Q: What surface of the target does this binder cover?

A: It covers one side of a helix and the neighbouring strands and loops of a putative secreted P60-like protein from Mycobacterium. The binder is a nanobody. All structures and binding effects here are computed, with nothing measured in an assay.

Q: The target sequence is: MAHGPGVALAKLRLPSPSGRAGIAVHAALSRLGRPYVWGATGPNQFDCSGLVQWAYAQAGVHLDRTTYQQINEGIPVPRSQVRPGDLVFPHPGHVQLAIGNNLVVEAPHAGASVRVSSLGNNVQIRRPLSGR

The starting nanobody is: QVQLVESGGGSVQPGESLRLSCQASGRIEDLISVAWYRQAPGKQRELVARILVFGDKNYGDSAWGRFTISRDNTRNTVYLQMTSLNVEDTAVYYCNGAKIGPYPVPSLVSYWGRGTQVTVSS

Computed backbone of the complex, before any changes:
């Protein structure tokens, strides 16, 4: 018998990598409309790498602070295999979070807010959680 | 469950205009994206236009310069204004909506309407 309702034992276990990616995606999307601020790491203001770091922190996953460190996280993934939760780098100084359907969420630059954008064609992609 | 209902299709002559509507059963601003796709006989379904939750728009090659997507949150409706229609625009037009899945599922969930026929013939 499962402990408590059928999901009670799951509450006591650490989320799977896809479950952690889902938590990060949900966290980032909860911040839509929050302002971009250089150097900010949340919960109400973000720069690009700060949003990604904060989102994964909600899932108990520590990512490094800067995009230049984050581009080396996890494993490289070809664009054709992108999944929600993957880190997307349109260039080395910018990071976005994949959310599926060829979409990303990002804190793009000063003067803008956290927003949903299209996944670019020429991007580097990293999957921070290796298991599945 | 989101239901999407297309309307506004019909038969027109080349050069004429049509406005398609996609009405959502829930709040349309809760969708990450709303898009129009089309499928002509014997062809694959292709993106026509997409509007993202913050208003950014993407257009497929088929819509180039002739079609405009817009959203009216108070009516829970997304519109596709089509102008300068030609015979190649004859297709079934489908509304697609995408929403974040239930927490903590990482995938978006897609919802499709049943489609509305657009026929352009002289």
């Amino acid at each position: 018998m499962a402990h408590g309702p059928g999901v009670a034992l799951a509450k006591l276990r650490l989320p799977s990598p896809s479950g952690r990616a889902g938590i990060a995606v949900h966290a980032a999307l909860s911040r839509l409309g929050r302002p971009y601020v250089w150097g900010a790491t949340g919960p109400n203001q973000f720069d690009c790498s700060g949003l990604v770091q904060w989102a994964y922190a909600q899932a108990g996953v520590h990512l490094d602070r800067t995009t230049y460190q984050q581009i080396n996280e996890g494993i490289p993934v070809p664009r054709s295999q992108v999944r929600p939760g993957d880190l997307v780098f349109p260039h080395p100084g910018h990071v976005q979070l994949a959310i599926g359907n060829n979409l990303v969420v990002e804190a793009p630059h000063a003067g803008a807010s956290v927003r949903v954008s299209s996944l670019g064609n020429n991007v580097q992609i990293r999957r921070p959680l290796s298991g599945r | 469950q989101v239901q999407l209902v297309e309307s506004g299709g019909g038969s027109v002559q080349p050069g004429e205009s049509l406005r398609l509507s996609c009405q959502a059963s829930g709040r349309i601003e809760d969708l990450i994206s709303v898009a129009w796709y089309r499928q002509a006989p014997g062809k694959q379904r292709e993106l026509v236009a997409r509007i993202l939750v913050f208003g950014d728009k993407n257009y497929g090659d088929s819509a180039w310069g002739r079609f405009t997507i817009s959203r009216d949150n108070t009516r829970n409706t997304v519109y596709l204004q089509m102008t300068s229609l030609n015979v190649e625009d004859t297709a079934v037009y489908y509304c697609n909506g995408a929403k974040i899945g239930p927490y903590p599922v990482p995938s978006l969930v897609s919802y499709w309407g049943r489609g509305t026929q657009v026929t352009v013939s002289s």

Numbering runs sequentially along each chain, not by an antibody scheme. In the binder's CDR2 loop, Asn58 hydrogen-bonds to target Ser118. Is Asn58Ser likely to gain or lose affinity?

A: It is predicted to lose a great deal, and no reliable binding mode emerges. With the surrounding residues as they stand, the shorter serine may reach Ser118 poorly. The starting sequence remains the working design.

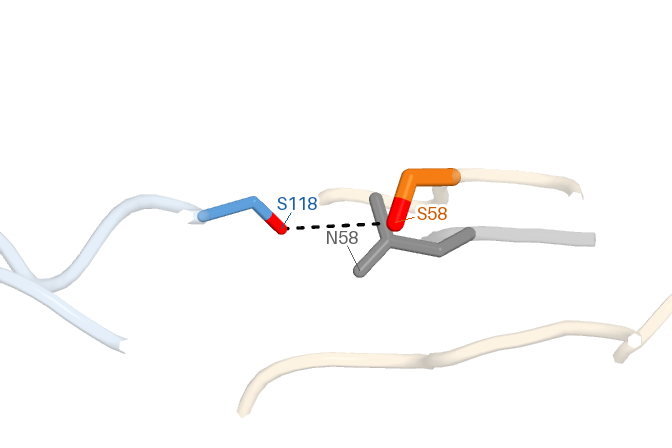
Asn58Ser beside target Ser118, with the old side chain gray, the new one orange and target residues blue. Throughout, dashed lines are the polar contacts of just the one model drawn; some don't hold up in repeat predictions, and the text doesn't count them.

Q: Binder Ile32 in CDR1 touches target Leu29 and Val116, and Phe54 in CDR2 touches target Leu32, Gly33 and Arg115. In CDR3, Ile100 meets target His26 and Leu29, while Pro102 grazes that histidine. Would dropping Ile32Val+Phe54Asn+Ile100Leu+Pro102Gln mean missing a better binder?

A: No, predicted binding declines. The nanobody docks differently: Val32 and Gln102 make no lasting contact, Asn54 only brushes target Arg115, and Leu100 keeps just target Leu29. Lost hydrophobic packing is a plausible cause, though no single substitution can be blamed.

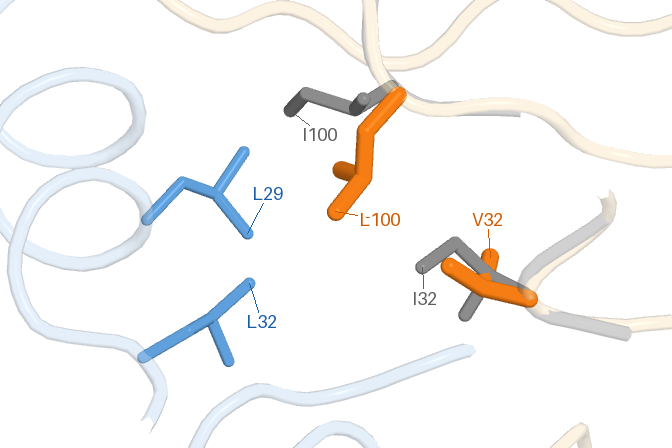
Ile100Leu and Ile32Val near target Leu29 and Leu32, with the old binder laid onto the new pose.

Q: Ile32Thr+Asn58Val+Ile100Val+Leu108Ile changes both those isoleucines, the partner of target Ser118, and CDR3's Leu108, which rests on target Asn101. Is this mutant worse than the working design?

A: Yes, it is predicted to be far worse, with no dependable placement on the target. Valine's side chain cannot hydrogen-bond, and shrinking both isoleucines may loosen the packing too.

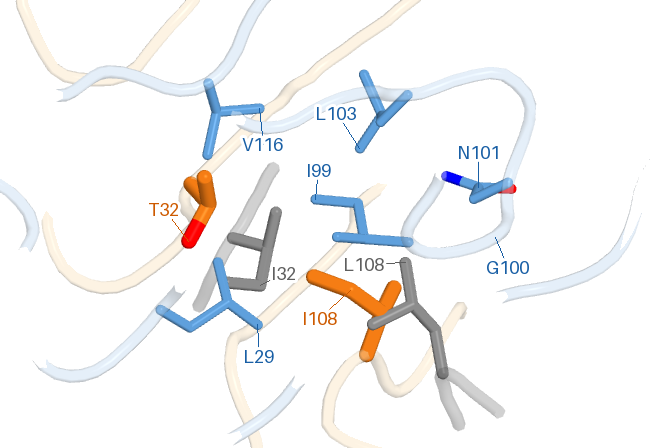
Leu108Ile and Ile32Thr with target Leu29, Ile99, Asn101, Leu103 and Val116.

Q: Arg50 in CDR2 also bonds to target Ser118, and Tyr103 in CDR3 lies against target Ile23 and His26. With Leu108 changed as well, would Arg50Asn+Tyr103Met+Leu108His be stronger or weaker?

A: Much weaker, by prediction. No convincing complex forms, perhaps because contacts with the target's strand, helix and loop are disturbed together.

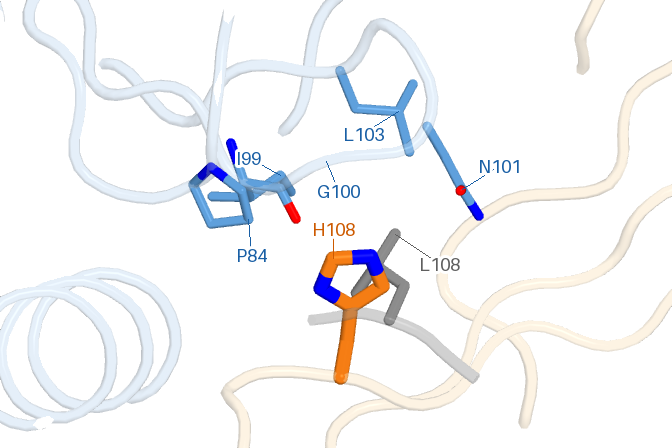
Leu108His among target Pro84, Ile99, Gly100, Asn101 and Leu103.

Q: Asn58Met alone replaces the asparagine that bonds to target Ser118. Should affinity rise or fall?

A: It is expected to fall sharply, and the docking becomes uncertain. Methionine is longer and largely nonpolar, probably a poor partner for a serine hydroxyl.

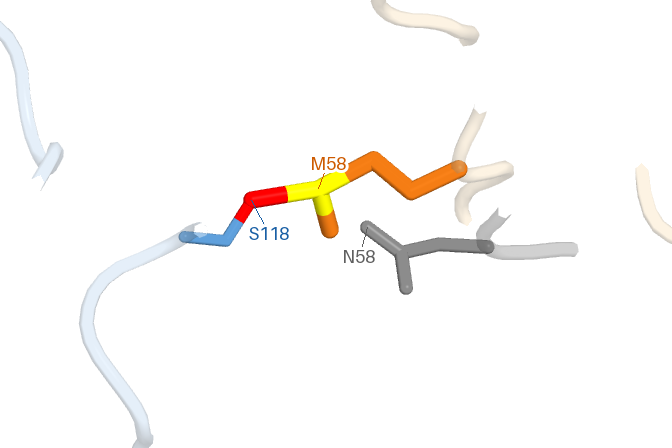
Asn58Met beside target Ser118.

Q: Phe54Met replaces the ring lying on target Leu32, Gly33 and Arg115. If I leave it out, do I miss a better binder?

A: Yes, keep it: predicted binding is far better. Met54 rests against target Arg115 alone, so added contacts don't explain the gain. A flexible chain may be easier to accommodate than a rigid ring. This mutant becomes the working design.

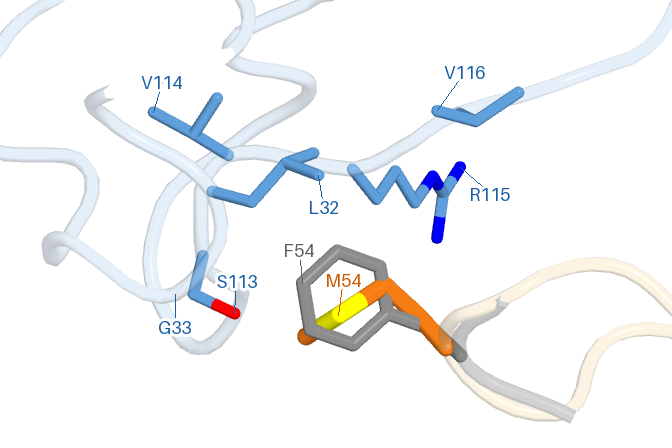
Phe54Met with target Leu32, Gly33 and Ser113 through Val116.

Q: Leu52 in CDR2 sits on target Leu103, Val116 and Ser117, and Pro104 in CDR3 skims target Gly19, Gly22, Ile23 and His26. Is Leu52Asp+Asn58Val+Pro104Ile, which also replaces the asparagine at target Ser118, a worse binder?

A: Yes, far worse in the prediction, with no trustworthy binding geometry. Burying a charge against hydrophobic residues is probably costly, and Val58 again offers no side-chain hydrogen bond.

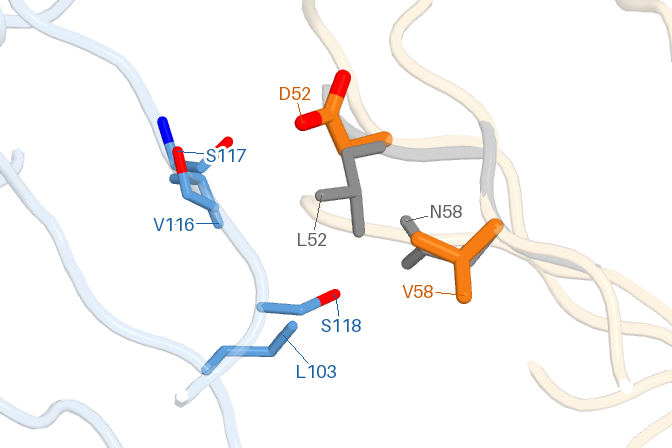
Leu52Asp and Asn58Val laid onto the earlier design's pose, near target Leu103 and Val116 through Ser118.

Q: Gly101 in CDR3 makes a backbone hydrogen bond to target His26. Would you call Gly101Tyr stronger or weaker?

A: Much weaker, as modelled, and the nanobody finds no settled position. Glycine allows close approach and unusual backbone angles, either of which tyrosine might prevent.

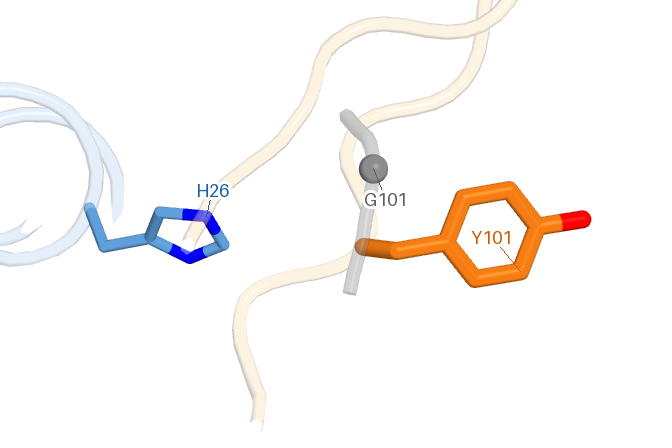
Gly101Tyr laid onto the earlier design's pose, beside target His26.

Q: Asn58Ser+Tyr103Gly+Ser107Arg+Ser110Leu changes the asparagine at target Ser118, the tyrosine on target Ile23 and His26, and two CDR3 serines that graze target Pro84 and Asn101, respectively. Is a gain or a loss likely?

A: A gain is predicted, and all four substitutions enter the working design. The nanobody shifts. Ser58 bonds to target Ser118, Leu110 rests on target Asn101, Arg107 brushes target His26 and Leu29, and Gly103 has no stable contact.

Elsewhere, binder Ser33 now meets target Leu103, and framework Tyr37 bonds to the side chain and backbone of target Asn101. Binder Arg50 loses target Ser118, and Leu52 leaves target Leu103 and Val116. Since Asn58Ser alone fares badly in the starting design, serine's fit probably depends on this new seating.

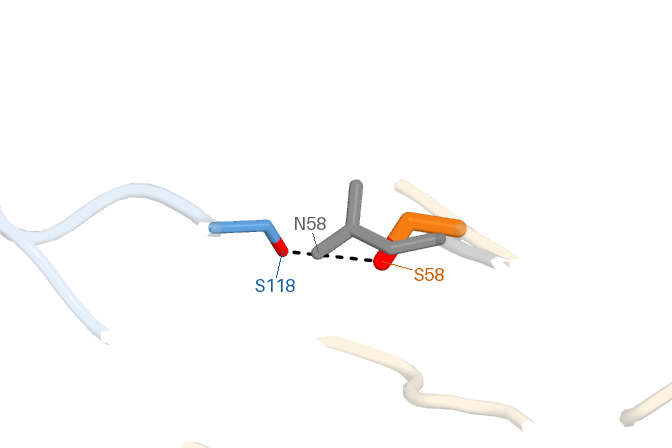
Asn58Ser beside target Ser118, with the old binder laid onto the new pose.

Q: Binder Ile32 now touches target Val116, Leu52 touches target Ser117, and Ile100 touches target Leu29 and Leu32. Would skipping Ile32Tyr+Leu52Gln+Ile100Phe cost me a better binder?

A: No, computed binding drops steeply, leaving no clear arrangement. The aromatic rings may crowd sites that suit isoleucine, while glutamine makes a packing position polar.

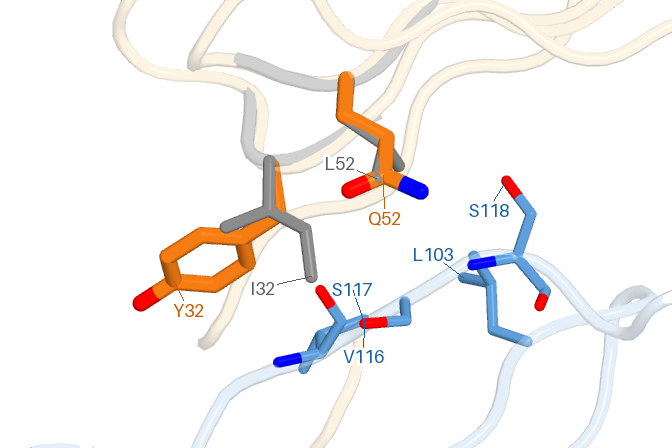
Leu52Gln and Ile32Tyr laid onto the earlier design's pose, near target Leu103 and Val116 through Ser118.

Q: Leu52Phe changes only the leucine on target Ser117. Does it bind worse than the working design?

A: Yes, it is predicted to bind far worse, and its placement is unresolved. Phenylalanine is still hydrophobic, so size or shape seems to be the problem against this strand.

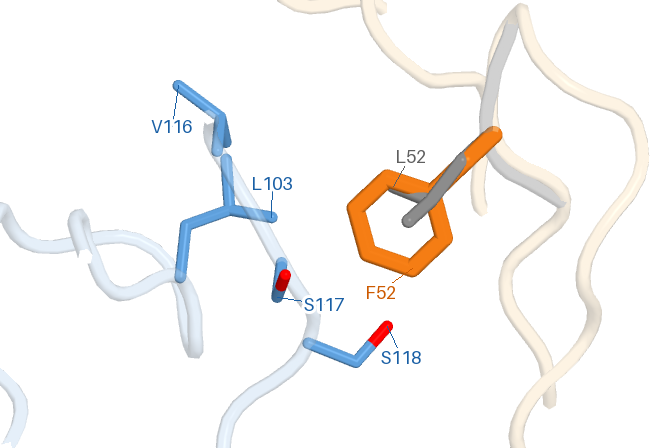
Leu52Phe laid onto the earlier design's pose, near target Leu103 and Val116 through Ser118.

Q: Binder Arg107 makes only glancing contact with target His26 and Leu29. Would Arg107Ile be stronger or weaker?

A: Weaker, by prediction. The binder shifts, and Ile107 nestles against target Gly22, Val25, Pro84 and Ile99. That extra packing doesn't explain a loss, though reaching it may draw the rest of the interface out of position.

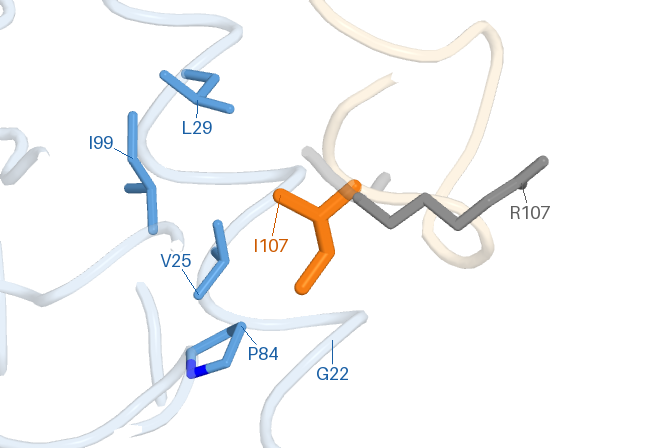
Arg107Ile with target Gly22, Val25, Leu29, Pro84 and Ile99, the old binder laid onto the new pose.

Q: Leu52Tyr+Ser58Asn+Leu110Val alters the residues contacting target Ser117, Ser118 and Asn101, respectively. Which way is affinity likely to move?

A: A large loss is predicted, with no credible docking. Tyrosine may crowd the strand as phenylalanine seems to, although the restored asparagine and shorter valine could contribute.

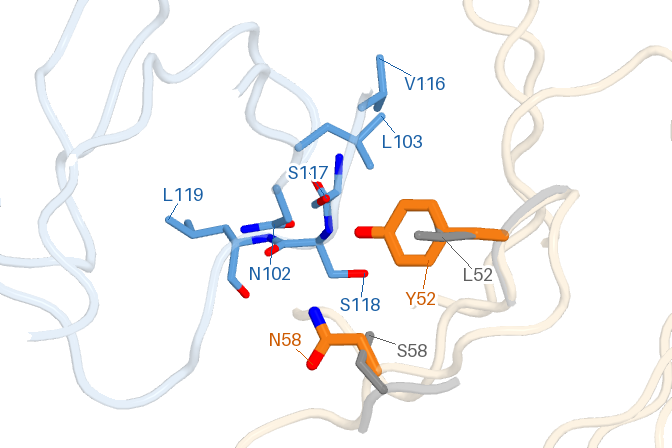
Leu52Tyr and Ser58Asn laid onto the earlier design's pose, near target Asn102, Leu103 and Val116 through Leu119.

Q: Ser33 in CDR1 lies against target Leu103, Arg107 skims the target helix, and Leu110 covers target Asn101. Would I miss a better binder by dropping Ser33Arg+Arg107Ser+Leu110Asp?

A: No, it is expected to bind far worse, and no well-defined complex appears. Arginine may not fit where the small serine sits, and aspartate puts a charge in place of a nonpolar contact.

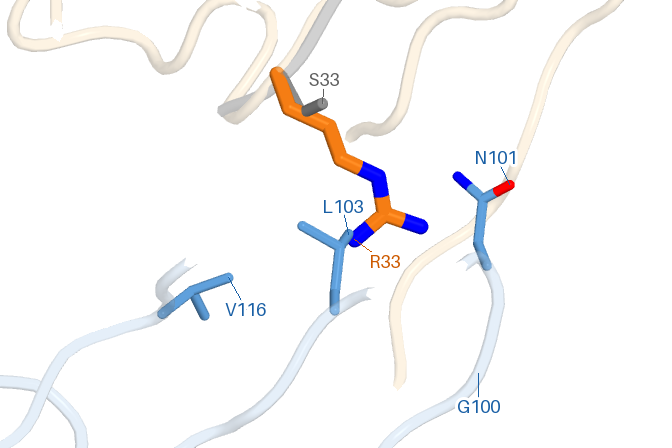
Ser33Arg laid onto the earlier design's pose, near target Gly100, Asn101, Leu103 and Val116.

Q: Tyr59 in CDR2 makes a backbone hydrogen bond to target Asn121. In CDR3, Asn96 bonds to target Asn101, and Val105 rests on target His26, which Arg107 grazes. Is Tyr59Phe+Asn96Lys+Val105Leu+Arg107Trp worse at binding?

A: Yes, far worse as computed. Leu105 and Trp107 both lie against target His26, and Lys96 still bonds to target Asn101, but Phe59 loses contact. The binder shifts, with Arg50 gaining bonds to target Ser118 and the Asn102 backbone, while Tyr37 loses its bonds to target Asn101 and Asn102. Those losses may outweigh the gains.

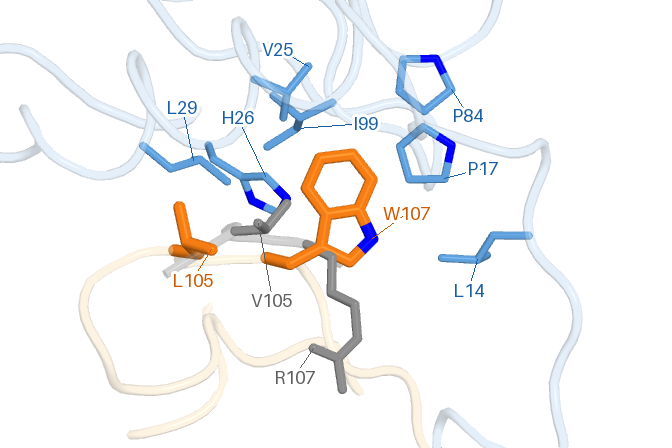
Arg107Trp and Val105Leu near target Val25, His26, Leu29, Pro84 and Ile99, the old binder laid onto the new pose.

Q: In the working design, Arg50 bonds to the backbone of target Asn101 and touches target Leu103, while its CDR2 neighbours Val53 and Met54 have no lasting contact. Would Arg50Gln+Val53Asn+Met54Asn be stronger or weaker?

A: Stronger, by prediction, so all three are kept. The binder shifts, and Gln50 bonds to target Ser118 and the backbone of target Asn102, though Tyr37 loses its bond to the target's Asn101 backbone. Neither new asparagine holds a steady contact. Glutamine may bridge loop and strand well, and polar residues may suit the two free positions, but their effects can't be separated.

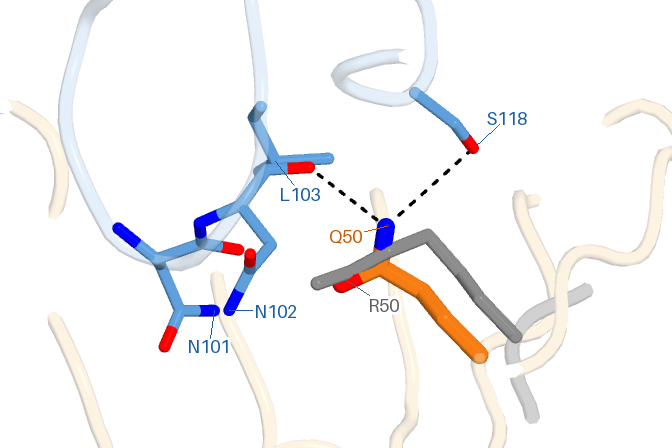
Arg50Gln with target Asn101, Asn102, Leu103 and Ser118.

Q: Which design is best overall?

A: That one, carrying Arg50Gln+Val53Asn+Phe54Asn+Asn58Ser+Tyr103Gly+Ser107Arg+Ser110Leu relative to the start. It is predicted to bind far better than the starting nanobody, with a confidently modelled interface.

Its sequence is: QVQLVESGGGSVQPGESLRLSCQASGRIEDLISVAWYRQAPGKQRELVAQILNNGDKSYGDSAWGRFTISRDNTRNTVYLQMTSLNVEDTAVYYCNGAKIGPGPVPRLVLYWGRGTQVTVSS

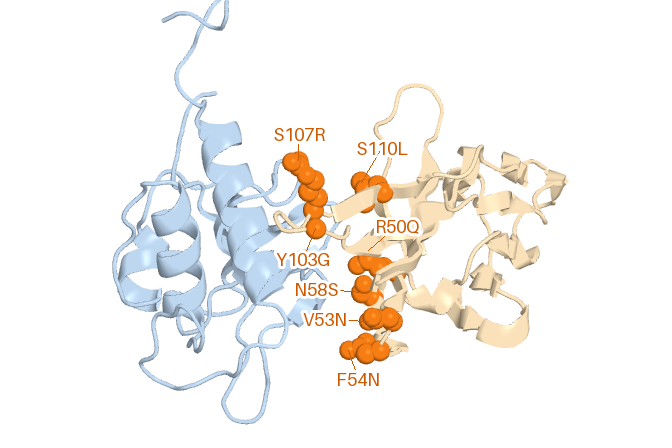
The whole final complex, with the target pale blue, the binder pale orange and side chains that differ from the start as orange spheres.

Q: What does this target want from a binder?

A: The predictions favor a hydrogen-bond network supported by aliphatic packing. Binder Gln50 and Ser58 offer neutral polar groups to target Ser118. Tyr37, Gln50 and Asn96 engage the target's Asn101–Asn102 loop, and the backbone of Tyr59 holds target Asn121.

For packing, binder Ile32 meets target Val116, Leu52 meets target Ser117, and the small Ser33 fits against target Leu103. Leu108 covers target Ile99 and Leu103, and Leu110 covers target Asn101. Binder Ile100, Val105, Pro106 and Arg107 line the target from His26 to Leu32.

On the binder, the predictions argue against phenylalanine at 52 or 54, methionine at 58, tyrosine at 101 and isoleucine at 107. Charges at 33, 52 and 110 also look unfavorable, though they appear only in combined mutants. Above all, the predictions favor substitutions that suit the whole binding arrangement: more local contact can accompany weaker predicted binding, and serine at 58 is favored only in company with other changes.